Substitutions in a minibinder against a Rhodobacterales tRNA methyltransferase

The target is a tRNA (guanine-N(7)-)-methyltransferase from Rhodobacterales, or possibly one domain of it, with the sequence: MSDTSKHTSGVQSDGQSDDPTMAQSDDPHASATHDSGAPWRNFYGRIHGKTLNQAQKDYLVEDLDGLSPGPVTWEENPDRTPLDLAARYGGKPIWLEIGFGGGEHLVHMAKTYPDVELIGCEPYVNGVAALLGRLRRAPEVKNASIHAGDVRDLFDVLPDGCIEKAFLNYPDPWPKKRHHRRRFVTAEHLEPLHRVLKPGAEFRVATDIPDYVRQTMEEVPQAGFEWLAEGPEEWRKPWADWPSTRYEQKAIREGRTPHYMTFRKV

The site lies near its C-terminus, where helix, strand and loop residues form a hydrophobic patch edged by charges. The starting design is an 86-residue minibinder: MTLEEIRDALAAQQHKADKQPYFDNAAVAAGEDVVEARRENAAGEITDDELDLVELEEFLFIMRVKSNINTRARLTREYIRELRAS

Modelled complex:
Amino acid sequence: MSDTSKHTSGVQSDGQSDDPTMAQSDDPHASATHDSGAPWRNFYGRIHGKTLNQAQKDYLVEDLDGLSPGPVTWEENPDRTPLDLAARYGGKPIWLEIGFGGGEHLVHMAKTYPDVELIGCEPYVNGVAALLGRLRRAPEVKNASIHAGDVRDLFDVLPDGCIEKAFLNYPDPWPKKRHHRRRFVTAEHLEPLHRVLKPGAEFRVATDIPDYVRQTMEEVPQAGFEWLAEGPEEWRKPWADWPSTRYEQKAIREGRTPHYMTFRKV
Amino acid sequence: MTLEEIRDALAAQQHKADKQPYFDNAAVAAGEDVVEARRENAAGEITDDELDLVELEEFLFIMRVKSNINTRARLTREYIRELRAS
């Protein structure tokens, strides 16, 4: 069970309610702005995990900067100038993975579609380090970029309609009803996602949490997406290009049933 | 979208709507499964998690039925808007 590459704080690990980063929910600055003008944004998910080994620390120092999609953070880009994606990616199609965990799906997609540029976003430092290790073991992958941080900061600097496909795989489930506002499938995240997606772009959601499926089906269409399903095969079976990750295989062994939802921006 | 593109999309959506009786029947069958699963759960024969999956399946069939209706309404509104703008 330690093999899941899709590091969300999934059902087995999202229950880490004593994560020190969760204290931000009581932050008196939750709705204020920084002196720089940046919004105060509470990120409730996990940022730090177990102590990194030396190789992982080396990857973060040596490899991460070269994989940046550009100046995303407020420190790098205080004017919030949109990224020059044509200069960075040469006009290739760009796909976005939101919360890539340990990077198994991201690397699989980059290998499968070498003519597509993949941007992965992940605030969990241990996940980023794991992906960097995967990239070292897959030197043929040249088409992956990383924002190690909050996807909302990336949305702020992405031009309208610049992303041709997006993935949300096994997002943090936040099972307590009072925490459902923290889920990605809320207007706060879906509105900017919708803006950056190209008209007709596909948005894929995979989860093993039934209540997350319900919220996805309630929220995503309201944010300007159409659900693309002809029958139950399309929510019971994964896509043809889907890698069965260690996380997914563990979920199935433990008796959970993944659901796969395909949406299109309308 | 142009008027022709919207008209083509409405025609494609009508093909999906012709299959609506199949999805209506499947949603009813899923509802019957929920009735039986609730009885089994109350009798201790299935877990709360197993019941939740049966209820989720019914929910998804109902959402599939609603999705066809919502798409047709949206395309119709877009057609009218484009017609008025031309």

Every structure here is predicted, and every binding outcome is inferred from those predictions rather than measured.

The binder's second helix supplies most of the starting interface. Its Leu56, Phe59, Leu60, Phe61 and Met63 cover a patch that includes target Val213, Met217, Trp227 and Trp235. Around them, binder Asp52, Glu57 and Arg74 form salt bridges with target Arg214, Arg236 and Glu226, respectively, while the first helix reaches the target loop at Glu230. Each step applies script-chosen substitutions to the best design so far, the incumbent, and is judged against it.

Step 1 introduces K16H and E40Q, and predicted affinity increases. Binder Lys16 forms a salt bridge with target Glu230, which His16 only grazes, but binder His15 and Lys19 gain hydrogen bonds to that glutamate, the latter to its backbone. Position 40 has no persistent target contact. The rearrangement around the loop may explain the gain, although neither substitution is isolated. Both are carried forward.

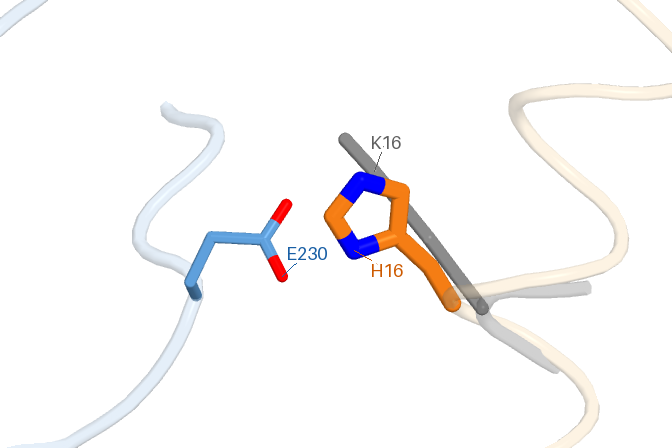
K16H beside target Glu230, with the old side chain in gray, the new one in orange and the target in blue. The close-ups each come from a single predicted structure, whose polar contacts are dashed; a bond that most other predictions lack is treated as absent in the text.

Step 2, M63L with R74M, underperforms in silico. Binder Leu63 still meets target Met217 but lacks the methionine's reach to Trp227. Uncharged Met74 gives up the arginine's salt bridge to target Glu226 and its contact with Val266, and binder Thr71 stops hydrogen bonding to Glu226. Lost packing and lost charge pairing could both contribute, and the incumbent stays.

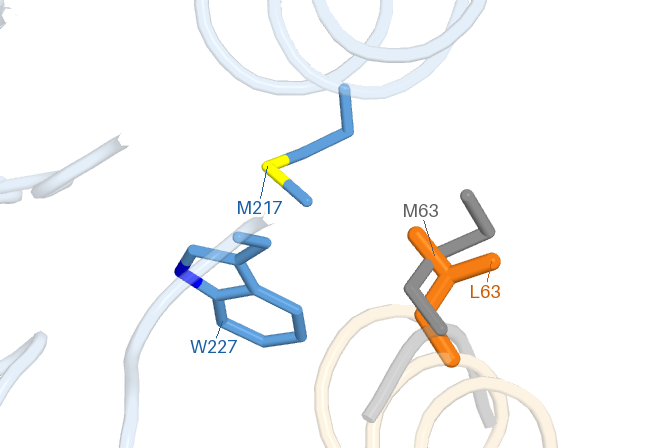
M63L with target Met217 and Trp227.

In step 3, H16K and R64I leave predicted affinity about the same. Binder Lys16 recovers its salt bridge to target Glu230 as His15 loses its hydrogen bond there. Ile64 cannot donate the arginine's hydrogen bond to the backbone of target Ala229, but adds contact with Gly231 and Trp235. These exchanges may balance out. Neither substitution is kept.

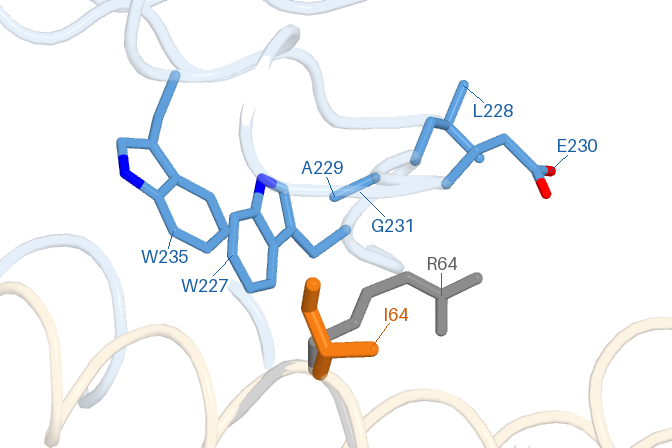
R64I among target Trp227, Ala229, Gly231 and Trp235.

Step 4 combines F23Y, L60I and M63F, and the variant is expected to be a far weaker binder. Tyr23 loses the phenylalanine's contact with target Gly231, and Ile60 no longer reaches target Val213, perhaps because a side chain branched close to the backbone fits the patch poorly. The bulkier Phe63 adds contact with target Pro221, but the combination still fares badly and is discarded.

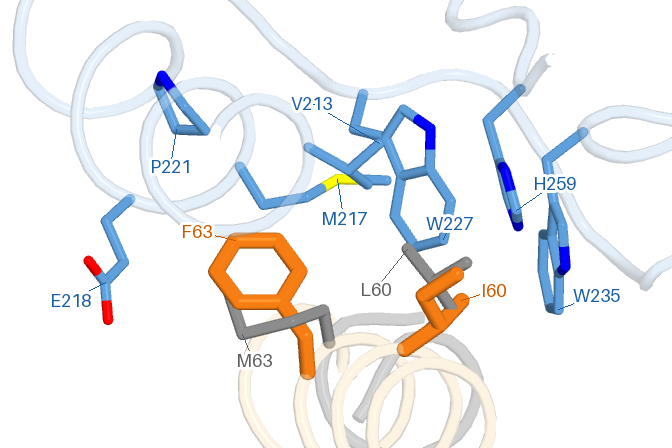
L60I and M63F with target Val213, Met217, Pro221, Trp227 and Trp235.

With D52E and E57I in step 5, the design is much less likely to bind, by the model. In the incumbent, Asp52 pairs with target Arg214, while Glu57 pairs with target Arg236 and hydrogen bonds to Trp235. Glutamate preserves the charge at position 52 but lengthens the side chain, and isoleucine removes the polar group at 57. Either could disturb these pairings, but the variant cannot be placed reliably, so its contacts are unknown. The incumbent stands.

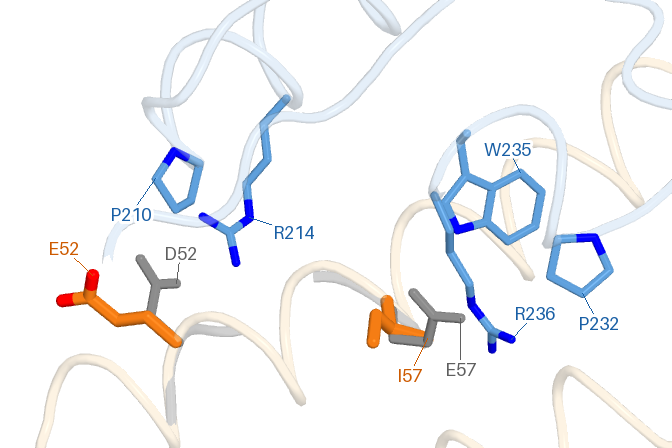
D52E and E57I laid onto the incumbent's pose, near target Arg214, Trp235 and Arg236.

Step 6 makes F23K and S67K, and the predicted effect is negative. Lys23 leaves target Gly231, while Lys67 trades the serine's hydrogen bond to the backbone of target Trp227 for one to that of Ala229. Binder His15 and Lys19 lose their polar links to target Glu230, although binder Arg64 now engages it. A looser hold by the first helix is a plausible cause, and the pair is dropped.

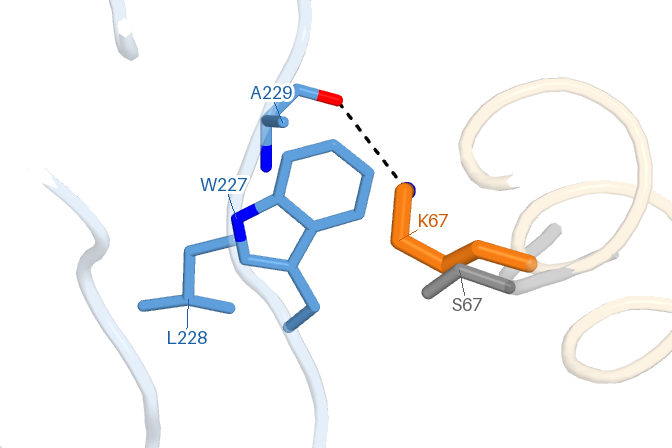
S67K beside target Trp227, Leu228 and Ala229.

L56V and F61L follow in step 7, where predicted affinity decreases. Binder Leu56 nestles among target Pro210, Val213, Arg214 and His259, whereas valine reaches only Pro210 and Val213. Leu61 retains target Trp235 but loses the phenylalanine's contact with Pro232. Both replacements remain hydrophobic, which suggests that size and shape matter too. Neither is adopted.

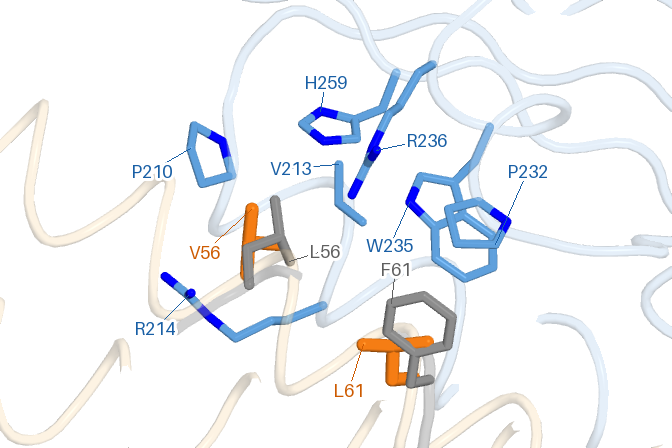
L56V and F61L with target Pro210, Val213, Arg214, Pro232, Trp235 and His259.

Step 8, comprising H15R, E57Y and T71N, is expected to give a weaker binder. Tyr57 rests against target Pro232 and Arg236 but lacks the glutamate's salt bridge and its hydrogen bond to Trp235. Arg15 loses the histidine's hydrogen bond to target Glu230, and Asn71 touches target Glu226 without the threonine's hydrogen bond. Each substitution removes a polar interaction, so the cost cannot be assigned to one. The incumbent is retained.

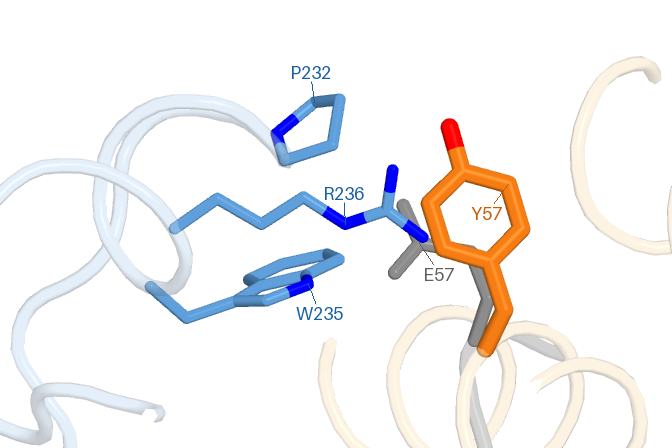
E57Y with target Pro232, Trp235 and Arg236.

Step 9 brings E58H and R64G, and the variant outperforms the incumbent in silico. Position 58 makes no lasting target contact, and Gly64 merely brushes target Trp227, giving up the arginine's packing and its hydrogen bond to Ala229. Elsewhere, binder Ser67 settles against target Trp227, and binder Lys19 and Phe23 against target Glu230, though Lys19 loses its salt bridge. Removing a long side chain may let its neighbors sit closer, but the glycine is not tested alone. Both substitutions are kept.

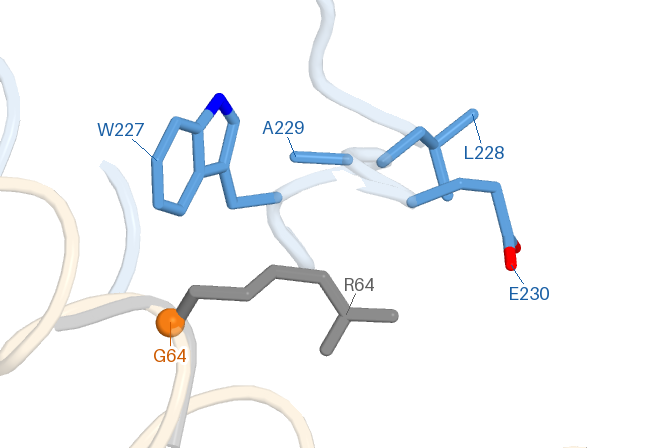
R64G beside target Trp227 through Glu230.

For E55W and R74H in step 10, the predicted effect is strongly negative. Trp55 lies against target Arg214, which the glutamate hardly reaches, but binder Leu56 loses contact with that arginine and Asp52 loses a backbone hydrogen bond with it. The shorter, mostly neutral His74 holds neither target Glu226 nor Val266. Both ends of the interface appear to suffer, and the variant is set aside.

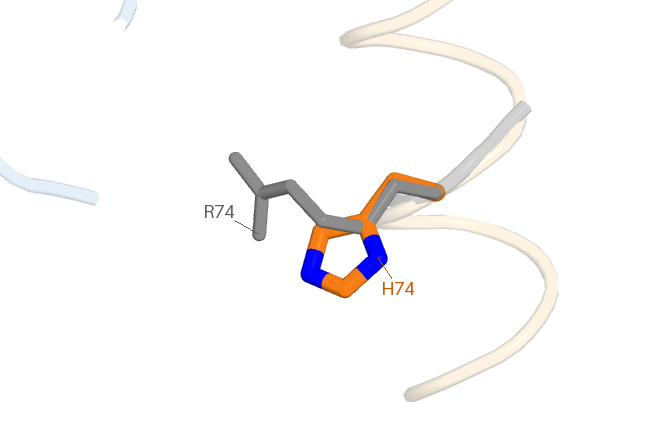
R74H, with the earlier binder laid onto the new pose and no target residue near enough to draw.

Step 11 introduces D8E, Q20I and E32K, making the design more likely to bind, by the model. None of these first-helix positions touches the target consistently, before or after. Even so, binder Lys19 regains its salt bridge to target Glu230, Phe23 reaches target Trp235, and Asp52 returns to target Pro210. The effect is presumably indirect, perhaps through helix stability or overall charge. This variant becomes the incumbent.

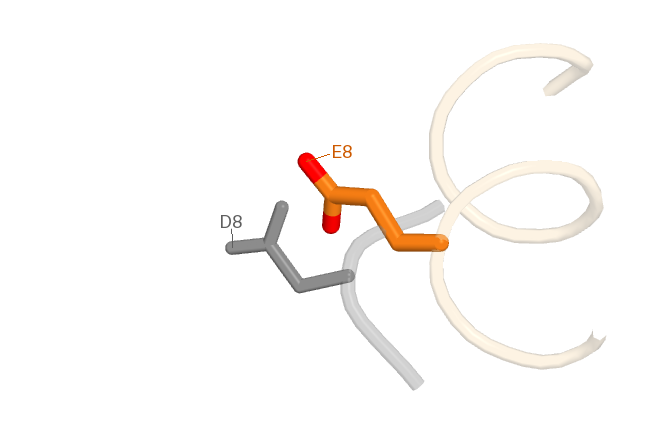
D8E, with no target residue near enough to draw.

In step 12, F23L, M63E and T71E sharply decrease predicted affinity. Leu23 only skims the target loop that phenylalanine covers, and binder Lys19 loses its polar links to target Glu230. Glu63 puts a carboxylate against hydrophobic target Met217 and Trp227, while Glu71 puts one beside target Glu226. Poorer packing, the cost of burying a charge and like-charge repulsion may all contribute. None is carried forward.

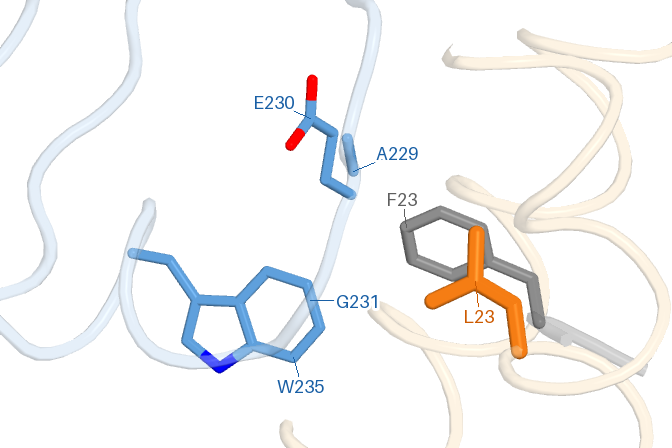
F23L with target Ala229, Glu230, Gly231 and Trp235.

Step 13 pairs E57Y with L60S and underperforms severely in silico. The incumbent's Leu60 sits centrally among target Val213, Met217, Trp227 and Trp235, a surface that small, polar serine would probably leave uncovered. Tyrosine again removes the charge facing target Arg236. No dependable placement emerges for the variant, so this reading rests on the old contacts. The incumbent remains.

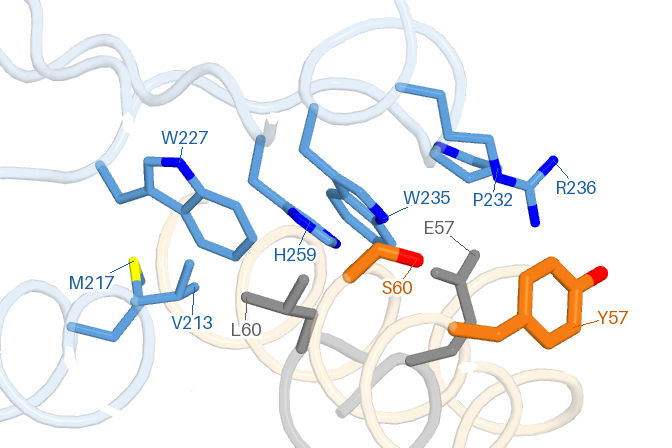
L60S and E57Y laid onto the incumbent's pose, near target Val213, Met217, Trp227, Trp235 and Arg236.

After L53V and E57K in step 14, the design is less likely to bind, by the model. The shorter Val53 loses the leucine's contact with target Thr257. Lys57 engages neither target Trp235 nor Arg236, consistent with a positive charge turning away from the arginine, and binder Asp52 also loses part of its hold. Both substitutions are rejected.

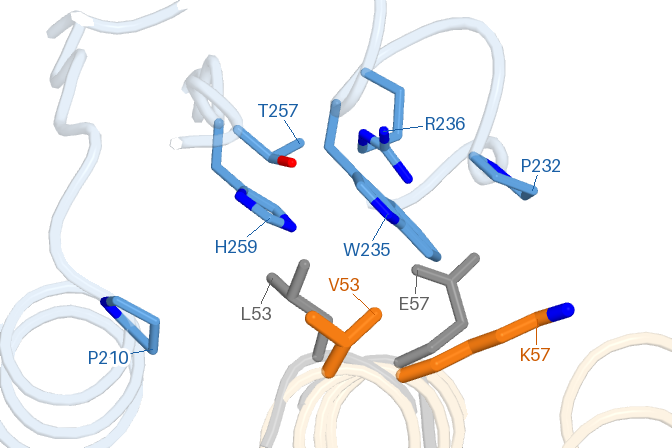
E57K and L53V with target Trp235, Arg236 and Thr257.

Step 15 restores starting residues through I20Q, K32E and Q40E, with a negative predicted effect. None of these positions has a stable target contact, yet binder Lys19 loses its hydrogen bond to the backbone of target Glu230, and Asp52 leaves target Pro210. This supports an indirect role for at least one of them, possibly because the reversions make the binder more negative near the acidic side of the site. The incumbent is unchanged.

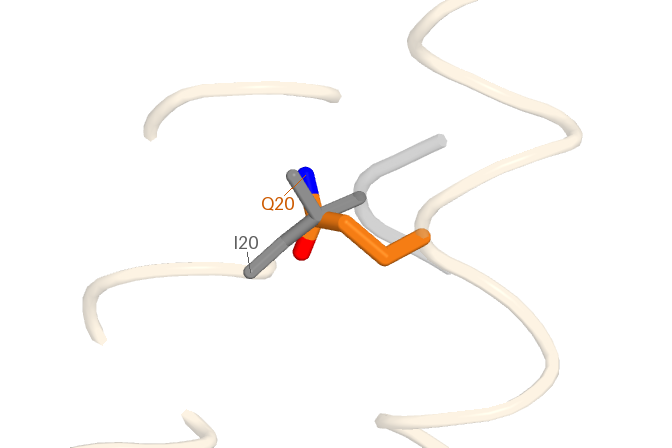
I20Q, with no target residue close enough to appear.

With A26K and T71Q, step 16 performs about as well as the incumbent in silico. Position 26 stays clear of the target. Gln71 preserves the threonine's contact with target Glu226 and adds a hydrogen bond to the backbone of Trp227, while binder Tyr22 meets target Gly231. The extra contacts bring no evident predicted benefit, and the pair is not kept.

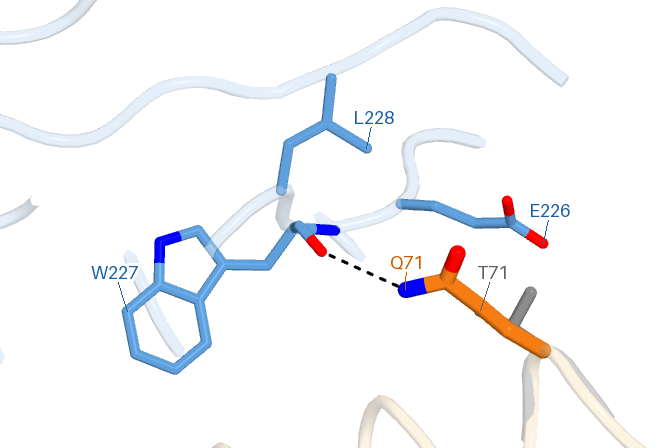
T71Q beside target Glu226, Trp227 and Leu228.

Step 17 makes F23N and F61Y, and a much weaker binder is expected. Tyr61 keeps the phenylalanine's contacts with target Pro232 and Trp235, whereas Asn23 loses those with target Glu230, Gly231 and Trp235. Binder His15 and Lys19 also lose their hydrogen bonds to Glu230. The contacts point toward the missing ring at position 23, although a cost from the tyrosine hydroxyl cannot be excluded. The variant is discarded.

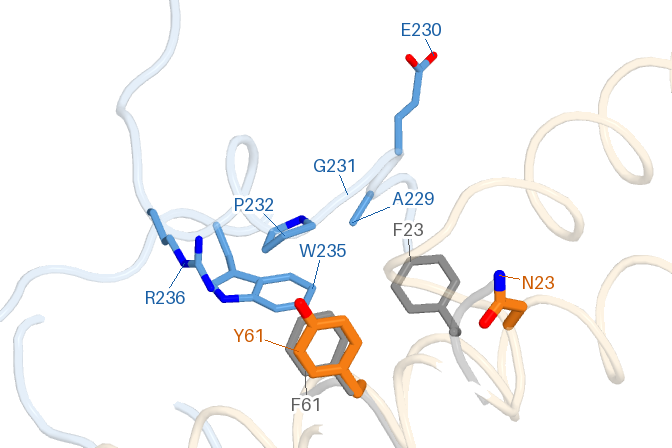
F61Y and F23N with target Glu230, Gly231, Pro232 and Trp235.

The best design overall is that of step 11, which carries D8E, K16H, Q20I, E32K, E40Q, E58H and R64G. Its interface is predicted with confidence, and it is expected to be a far stronger binder than the starting design. Its sequence is: MTLEEIREALAAQQHHADKIPYFDNAAVAAGKDVVEARRQNAAGEITDDELDLVELEHFLFIMGVKSNINTRARLTREYIRELRAS

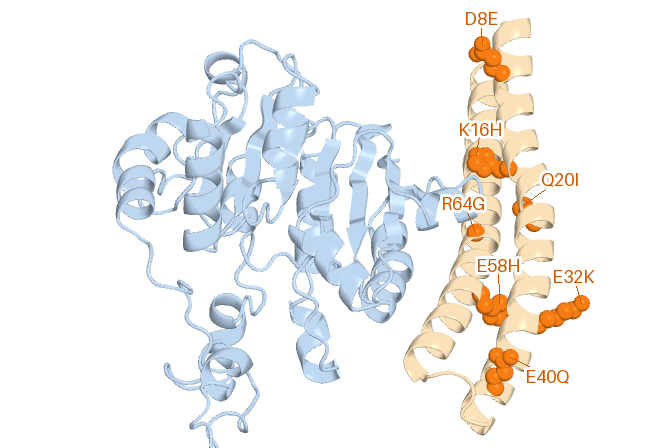
The final complex, with the target in pale blue, the binder in pale orange and side chains that differ from the start as orange spheres.

Because substitutions always come in groups, preferences at single positions are inferences. The predictions favor a full hydrophobic face on the binder's second helix: Leu56 and Leu60 over the patch around target Val213, Phe59 and Met63 against target Met217, Phe61 against target Pro232 and Trp235, and Leu53 against target Thr257. At the rim they favor complementary charges, with binder Asp52 and Glu57 facing target Arg214 and Arg236, and binder Arg74 facing target Glu226. The target's Glu230 loop is best served by binder Phe23 together with the hydrogen bond donors His15 and Lys19.

There is more freedom at binder position 64, which needs no long side chain, and at 71, which accepts neutral glutamine as well as threonine. Gains can also come from first-helix positions outside the interface. The predictions disfavor designs that shrink the central hydrophobic residues or make them polar, replace Phe23, remove the acid at 57 or the arginine at 74, or put a negative charge beside target Glu226.